# Single and paired changes in a minibinder against a HEPN domain-containing protein

The target is a HEPN domain-containing protein from Enterobacterales.

Target sequence: MAKLPFTKQELTRAWRDATAVSNVEARQNPHRLLLFYAVECGLKAVFLTQRNLDIIDEDNAVILSHDLNKIANLVLLPKAQLLPEGVSMKNCNINKTSTPRNCHVSQLNQVWRYGGKLTGPGTITDLMLEQKLLQINAWINKEL

Starting binder, the first template: GSSLSGLSDKQALKAALKLMRAWFEENGLLSGLPPDFRRALESVEDEDAFNEREALSNPFFRMMFRMFFEDDPEFYRRIFGQ

The predicted pose of the binder on its target:
């Protein structure tokens, strides 16, 4: 991945701007995708703030992933606000067998990038995840 | 996509900005963009007004570029310099 670091101030600005741009009525997947990246930037900014760092160094490579829960745990987000680790898209038919499509939370950006939909009875929906991301953003705002 | 590999670095950056502009327009987001990012999008066709360094240093643009092109890490490195 790129060695082009973001500073704390740059991450904070990206978080603020992306949050504001994503704030539209009745969000669809493109807006949720933008919100996902906003929250990632915000969590990274909290990480740097808590450690009095300006730039993410190589020893903290785990926060360079799209696994928002890993970053959230590093910054001590309350456990109740963590995203579910796994979500499911609609089953697909493979060789006449209904086959589940399970996604890890780190793949949520891919689901929304390619027009995926989280469905199924008792399944965590796109709207539910959107609301959890907004709650995490509110927490980020208090921490910055 | 793949058409970006055959362009100069400056032409590729301009093509990326045009793709982003189209995406914002399709999703009703143009009017809400940060002023400096909107300025970069509006100036992309004006060789005298377009400031490549300013665009590349904009944190919102850098985040958007990652969002659009992180699946093409060679292109990402080409634009931002590794």
């Amino acid at each position: 991945m790129a060695k082009l670091p973001f500073t704390k101030q740059e991450l904070t600005r990206a978080w603020r701007d992306a949050t504001a741009v994503s704030n539209v009525e009745a969000r669809q997947n493109p807006h949720r995708l933008l919100l996902f990246y906003a929250v990632e930037c915000g969590l990274k900014a909290v990480f740097l703030t808590q450690r009095n760092l300006d730039i993410i160094d190589e020893d903290n490579a785990v926060i360079l992933s799209h696994d928002l829960n890993k970053i959230a745990n590093l910054v001590l987000l309350p456990k109740a606000q963590l995203l579910p680790e796994g979500v499911s898209m609609k089953n697909c038919n493979i060789n006449k067998t209904s086959t589940p499509r399970n996604c890890h939370v780190s793949q949520l950006n891919q689901v929304w990038r390619y027009g995926g939909k989280l469905t199924g009875p008792g399944t965590i929906t796109d709207l539910m995840l959107e609301q959890k991301l907004l709650q995490i953003n509110a927490w980020i705002n208090k921490e910055l | 996509g793949s058409s970006l590999s055959g362009l100069s670095d400056k032409q590729a950056l301009k093509a990326a900005l045009k793709l982003m502009r189209a995406w914002f327009e399709e999703n009703g987001l143009l009017s809400g963009l940060p002023p400096d990012f909107r300025r970069a999008l509006e100036s992309v066709e004006d060789e005298d007004a377009f400031n490549e360094r300013e665009a590349l240093s904009n944190p919102f643009f850098r985040m958007m570029f990652r969002m659009f092109f992180e699946d093409d890490p060679e292109f990402y490195r080409r634009i931002f310099g590794q």

The structures here are modelled, and every verdict on binding comes from a score computed on a predicted interface, not from a measurement.

## S to A at position 5

The first round changes S to A at binder position 5, in the loop before helix 1. Predicted affinity stays about the same, and the template is kept. Neither the serine nor the alanine holds a steady contact with the target. The change removes one small polar group at a place that appears to lie outside the interface, which probably explains why so little happens.

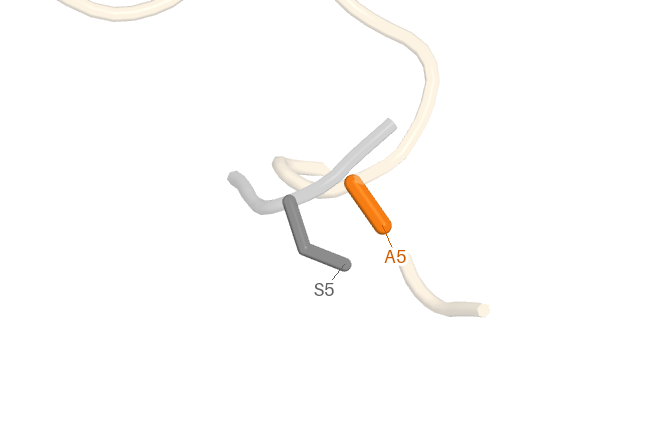
Close-up of S5A, with the old side chain in gray and the new one in orange; no target residue is close enough to be drawn. These views use one predicted model apiece and draw its polar contacts as dashes; the text counts only contacts that most of the models share.

## W to V at position 23, with D to L at position 71

This round makes two changes: W to V at position 23, in binder helix 1, and D to L at position 71, in a loop. Together they are expected to hurt badly, and the template stands. In the template, W23 lies against target P30, and D71 forms a salt bridge with target R113. The model gives no reliable placement for the double variant, so its new contacts cannot be read. Valine offers less surface than tryptophan and leucine cannot pair with an arginine, so either loss may matter; the round does not separate them.

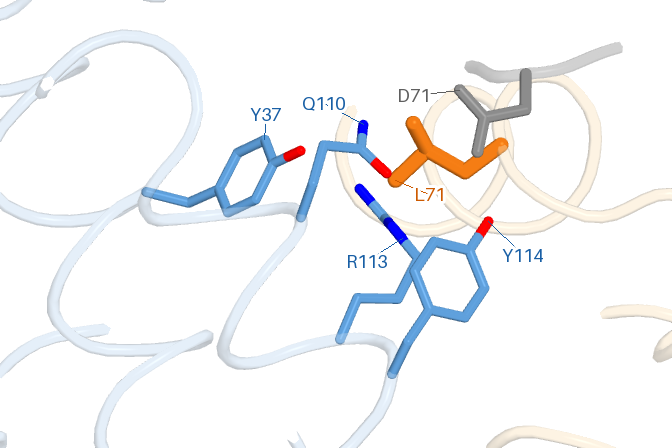
Close-up of D71L, laid onto the earlier design's pose, with target residues Y37, Q110, R113 and Y114.

## P to V at position 59

Here P becomes V at position 59, in binder helix 4. Predicted affinity decreases, and the change is dropped. P59 touches target E10 and R13; V59 keeps only E10. Nearby, binder D36 loses its salt bridge with R13, and M63 exchanges its contact with target Y37 for one with A14. The weaker hold on R13, including a lost charge pair, is a likely reason for the decline.

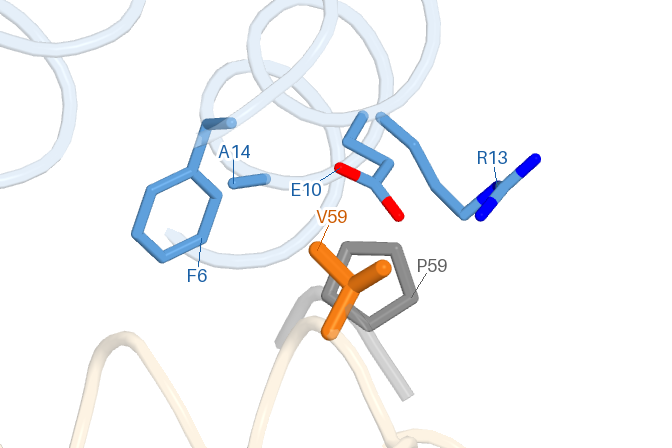
Close-up of P59V, with target residues F6, E10, R13 and A14.

## F to Y at position 24, with M to W at position 63

Two changes are made together: F to Y at position 24, in helix 1, and M to W at position 63, in helix 4. Predicted affinity decreases sharply, so neither is carried forward. F24 only grazes target V21, whereas M63 sits against A18, Y37 and C41. No trustworthy pose exists for the pair, and the contacts of Y24 and W63 remain unknown. Tryptophan is much bulkier than methionine and may not fit where M63 sits, but the added hydroxyl at position 24 cannot be ruled out as a cause.

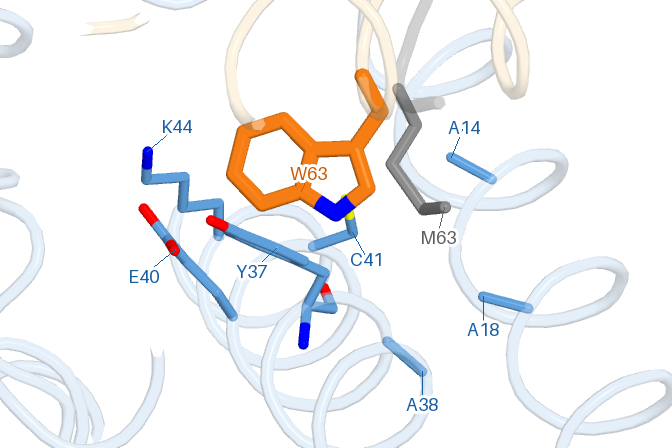
Close-up of M63W, with target residues A14, A18, Y37, A38, E40, C41 and K44.

## Q to Y at position 82

The change is Q to Y at position 82, the last residue of the binder. It is expected to make no real difference, and the template remains as it was. Q82 brushes target A2 and K3, while Y82 settles against A2. An aromatic ring gains a little nonpolar contact here, but apparently too little to shift the prediction.

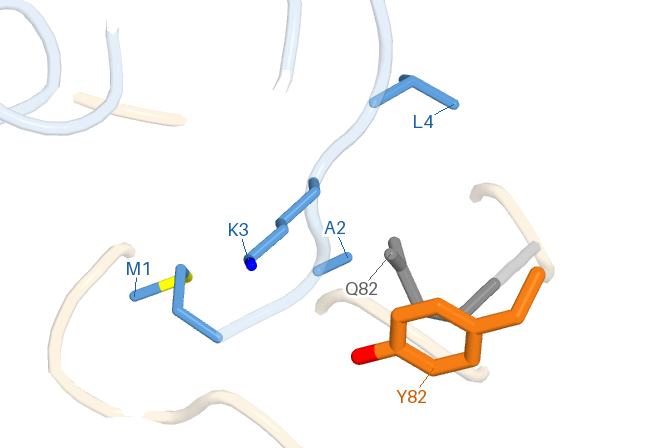
Close-up of Q82Y, with target residues M1, A2, K3 and L4.

## L to R at position 29, with Q to Y at position 82

Q to Y at position 82 returns, now alongside L to R at position 29, in the loop after helix 1. The pair is expected to hurt badly, and the template is unchanged. L29 rests on target V21 and H31; the variant has no dependable pose to show what R29 does instead. Since Q82Y alone was neutral, suspicion falls on L29R. A charged arginine is probably a poor substitute for a leucine that touches V21.

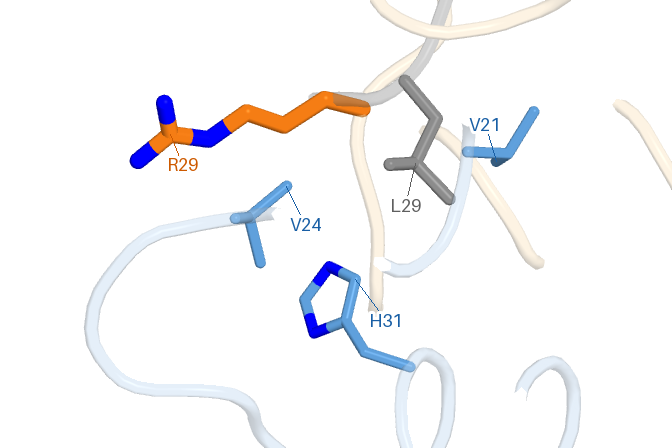
Close-up of L29R, with target residues V21, V24 and H31.

## D to L at position 9

This round changes D to L at position 9, in binder helix 1. Predicted affinity increases, and L9 enters the template. Neither side chain has a steady contact with the target. Elsewhere, binder P34 gains contact with target V21, while Y76 loses its contact with A2. These small shifts do not clearly account for the gain. Replacing a charged side chain with a nonpolar one may benefit the binder itself, but the contacts cannot show that.

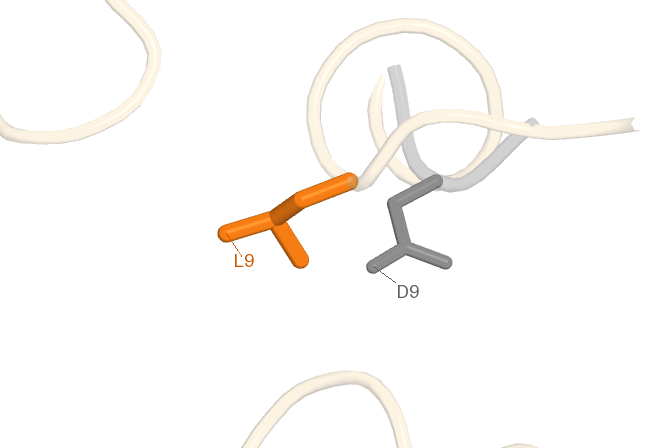
Close-up of D9L; no target residue is close enough to be drawn.

## F to W at position 80

At position 80, in binder helix 5, F is changed to W. Predicted affinity holds level, and F80 stays in the template. Both residues lie against target L4. One aromatic side chain replaces another on the same nonpolar partner, which fits the flat result.

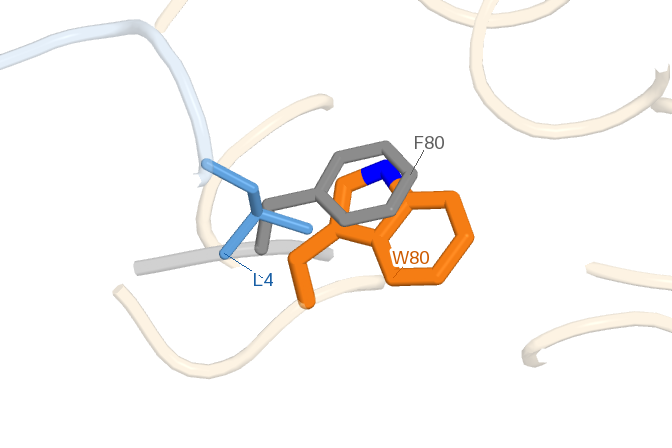
Close-up of F80W, with target residue L4.

## A to L at position 40, with R to K at position 62

Two changes come together: A to L at position 40, in binder helix 2, and R to K at position 62, in helix 4. The pair is expected to help, and both join the template. Residue 40 of the binder has no steady target contact before or after. R62 touches target L4 and F6, bonds through its side chain to the backbone of P5, and forms a salt bridge with E10. K62 keeps all of this and also packs along E10. Lysine preserves the positive charge that E10 favors, but the gain cannot be assigned to either change alone.

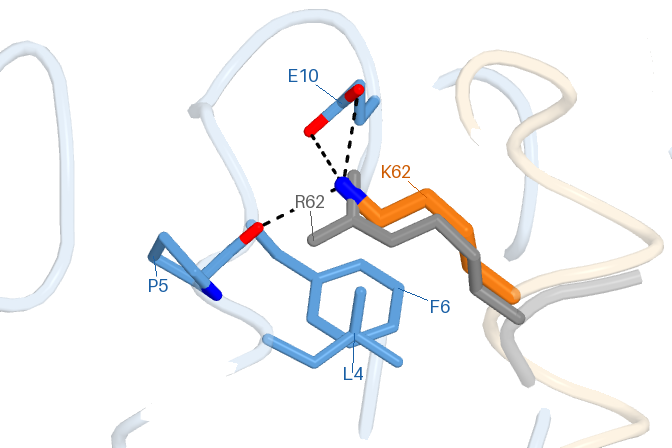
Close-up of R62K, with target residues L4, P5, F6 and E10.

## L to E at position 29, with R to Q at position 66

This round pairs L to E at position 29, in the loop, with R to Q at position 66, in helix 4. Predicted affinity decreases, and the template keeps L29 and R66. E29 loses the contacts with target V21 and H31. Q66 gives up the salt bridge that R66 makes with target E40, though it also removes a positive charge from beside K44. Binder E70 gains a hydrogen bond to N109, which evidently does not compensate. Losing nonpolar contact at position 29 is a plausible cause, but the paired change leaves this open.

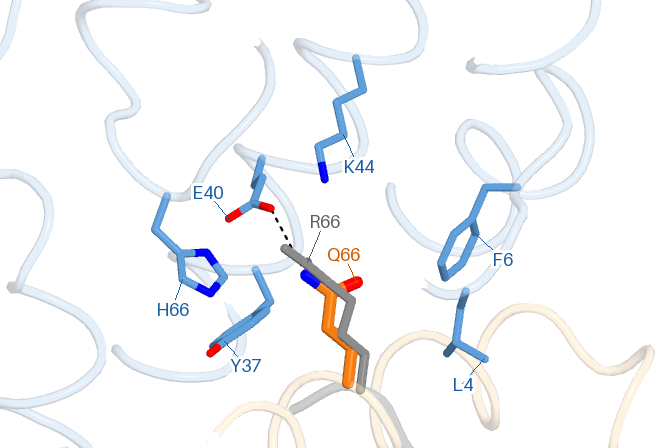
Close-up of R66Q, with target residues L4, F6, Y37, E40, K44 and H66.

## Y to I at position 76

Y gives way to I at position 76, in binder helix 5. The change is expected to help, and I76 becomes part of the template. Y76 lies against target M1 and L4; I76 keeps L4 and meets K3 instead of M1. A compact, wholly nonpolar side chain may suit the patch around L4 better than a tyrosine with its polar hydroxyl.

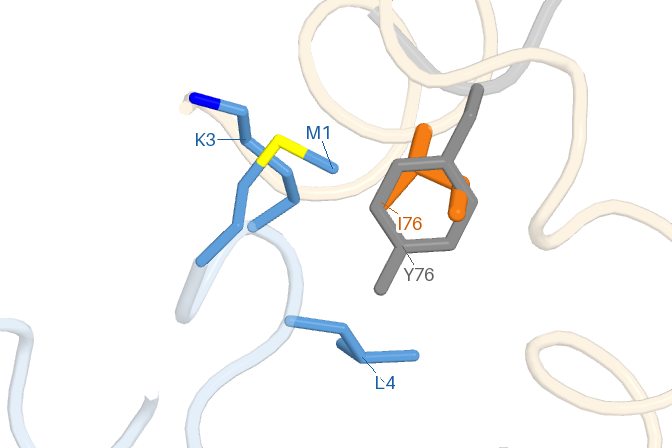
Close-up of Y76I, with target residues M1, K3 and L4.

## R to K at position 66

Position 66 is now tested alone, with R changed to K. Predicted affinity is about the same, and R66 is retained. Either residue forms a salt bridge with target E40 while sitting near the like charge of K44. Keeping the charge keeps both the attraction and the drawback, consistent with the level outcome.

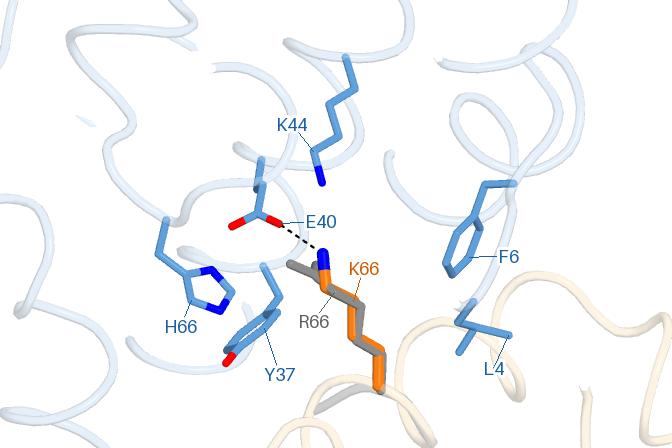
Close-up of R66K, with target residues L4, F6, Y37, E40, K44 and H66.

## Q to M at position 82

The binder's final residue is changed again, this time from Q to M at position 82. No meaningful change is predicted, and Q82 stays. In the present template Q82 has no steady target contact, whereas M82 reaches P5. As with tyrosine here, the additional nonpolar contact seems too minor to count.

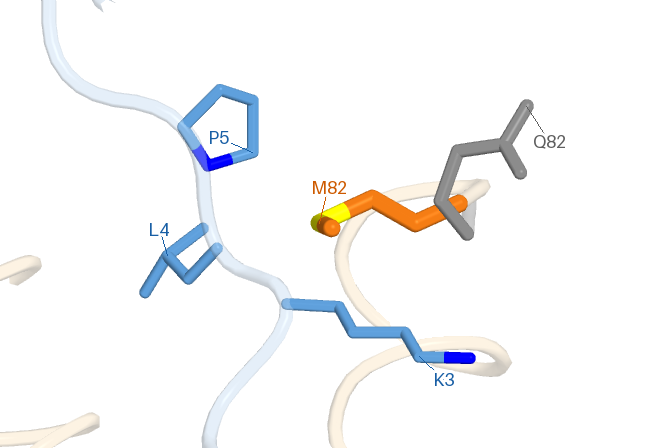
Close-up of Q82M, with target residues K3, L4 and P5.

## R to N at position 66

R is changed to N at position 66, again on its own. Predicted affinity neither rises nor falls appreciably, and the template is kept. N66 loses the salt bridge with target E40 and merely skims L4, and binder E70 no longer packs against Y37. The lost attraction to E40 may be offset by relief from the like charge of K44. This also makes the loss of charge at position 66 a less likely culprit in the earlier pairing with L29E, although that round used glutamine.

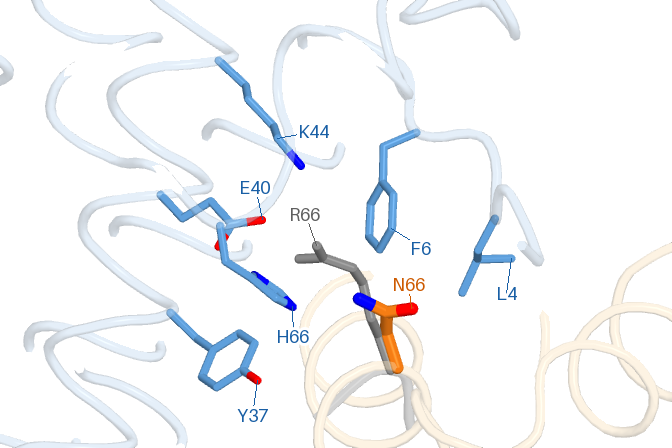
Close-up of R66N, with target residues L4, F6, Y37, E40, K44 and H66.

## M to L at position 67

The change is M to L at position 67, in binder helix 4. It is expected to be neutral, and M67 remains. M67 packs against target L33, L34 and Y37, and its backbone hydrogen-bonds to R113. L67 keeps everything except L34, while binder R66 picks up L4. Both side chains are nonpolar and of similar size, which probably explains the near-equivalence.

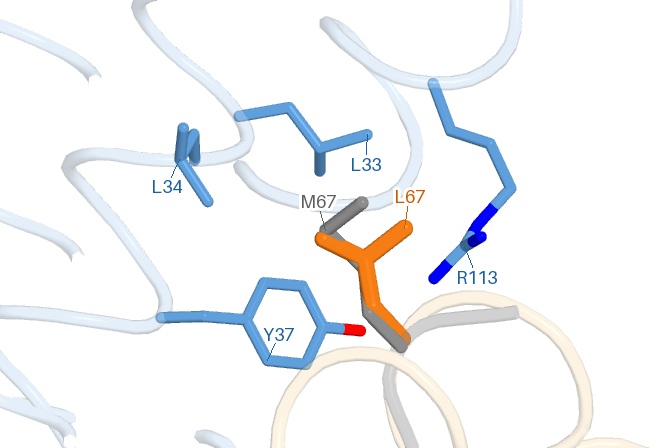
Close-up of M67L, with target residues L33, L34, Y37 and R113.

## E to H at position 70, with I to F at position 76

This round joins E to H at position 70, in a loop, with I to F at position 76, in helix 5. Predicted affinity decreases, and neither change is adopted. E70 hydrogen-bonds to target Y37 and H66 and forms a salt bridge with R113. H70 instead hydrogen-bonds to Q110, R113 and Y114, without the salt bridge. F76 leaves K3 and L4 for F6, and binder K62 and F80 also lose L4. Losing the negative charge that faces R113 is a likely contributor, but position 76 may share the blame.

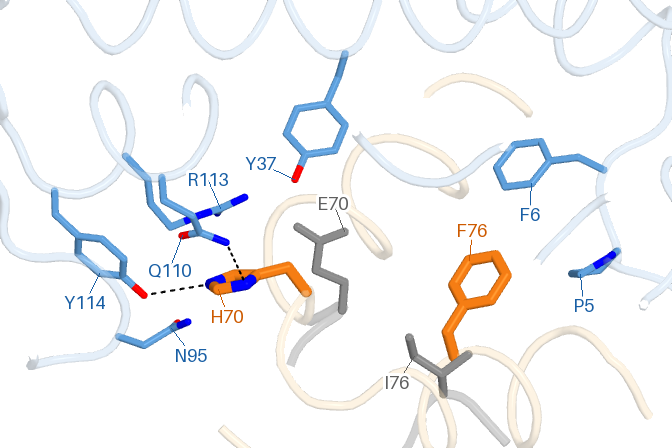
Close-up of E70H and I76F, with target residues P5, F6, Y37, N95, Q110, R113 and Y114.

## The final design

The best design is the template carrying D9L, A40L, R62K and Y76I. Its predicted affinity is far higher than that of the starting binder.

Final binder: GSSLSGLSLKQALKAALKLMRAWFEENGLLSGLPPDFRRLLESVEDEDAFNEREALSNPFFKMMFRMFFEDDPEFIRRIFGQ

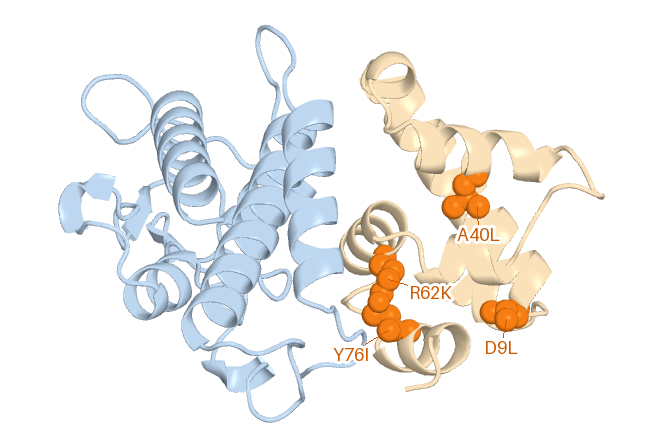
The whole final complex, with the target in pale blue, the binder in pale orange and the side chains that differ from the start as orange spheres.

## What this target wants from a binder

The predictions favor a nonpolar core with charges placed around it. Binder L29 lies against target V21 and H31, and both rounds that put a charge there fare worse, although each carries a second change. M63 sits among A14, A18, Y37 and C41; a tryptophan there belongs to a pair that fails badly, so extra bulk is a risk, not a proven fault. At position 67, methionine and leucine serve equally well against L33 and Y37. P59 is best kept, since valine alone weakens the predicted interface around R13.

Around target L4, position 80 accepts either phenylalanine or tryptophan, while position 76 favors isoleucine over tyrosine. Phenylalanine at 76 is in doubt, having been tried only alongside E70H.

Charge should answer charge. A positive side chain at position 62 suits target E10, and acidic residues at 36, 70 and 71 face R13 or R113. Removing the acid at 70 or 71 accompanies a predicted loss, though never as a lone change. Position 66 is more forgiving: its salt bridge with E40 can go without a predicted cost, perhaps because K44 is close by.

Positions 5 and 82 have little influence in the changes tried. Position 9 is a reminder that a residue without target contact can still matter to the prediction, here by favoring leucine over aspartate for reasons the contacts do not reveal.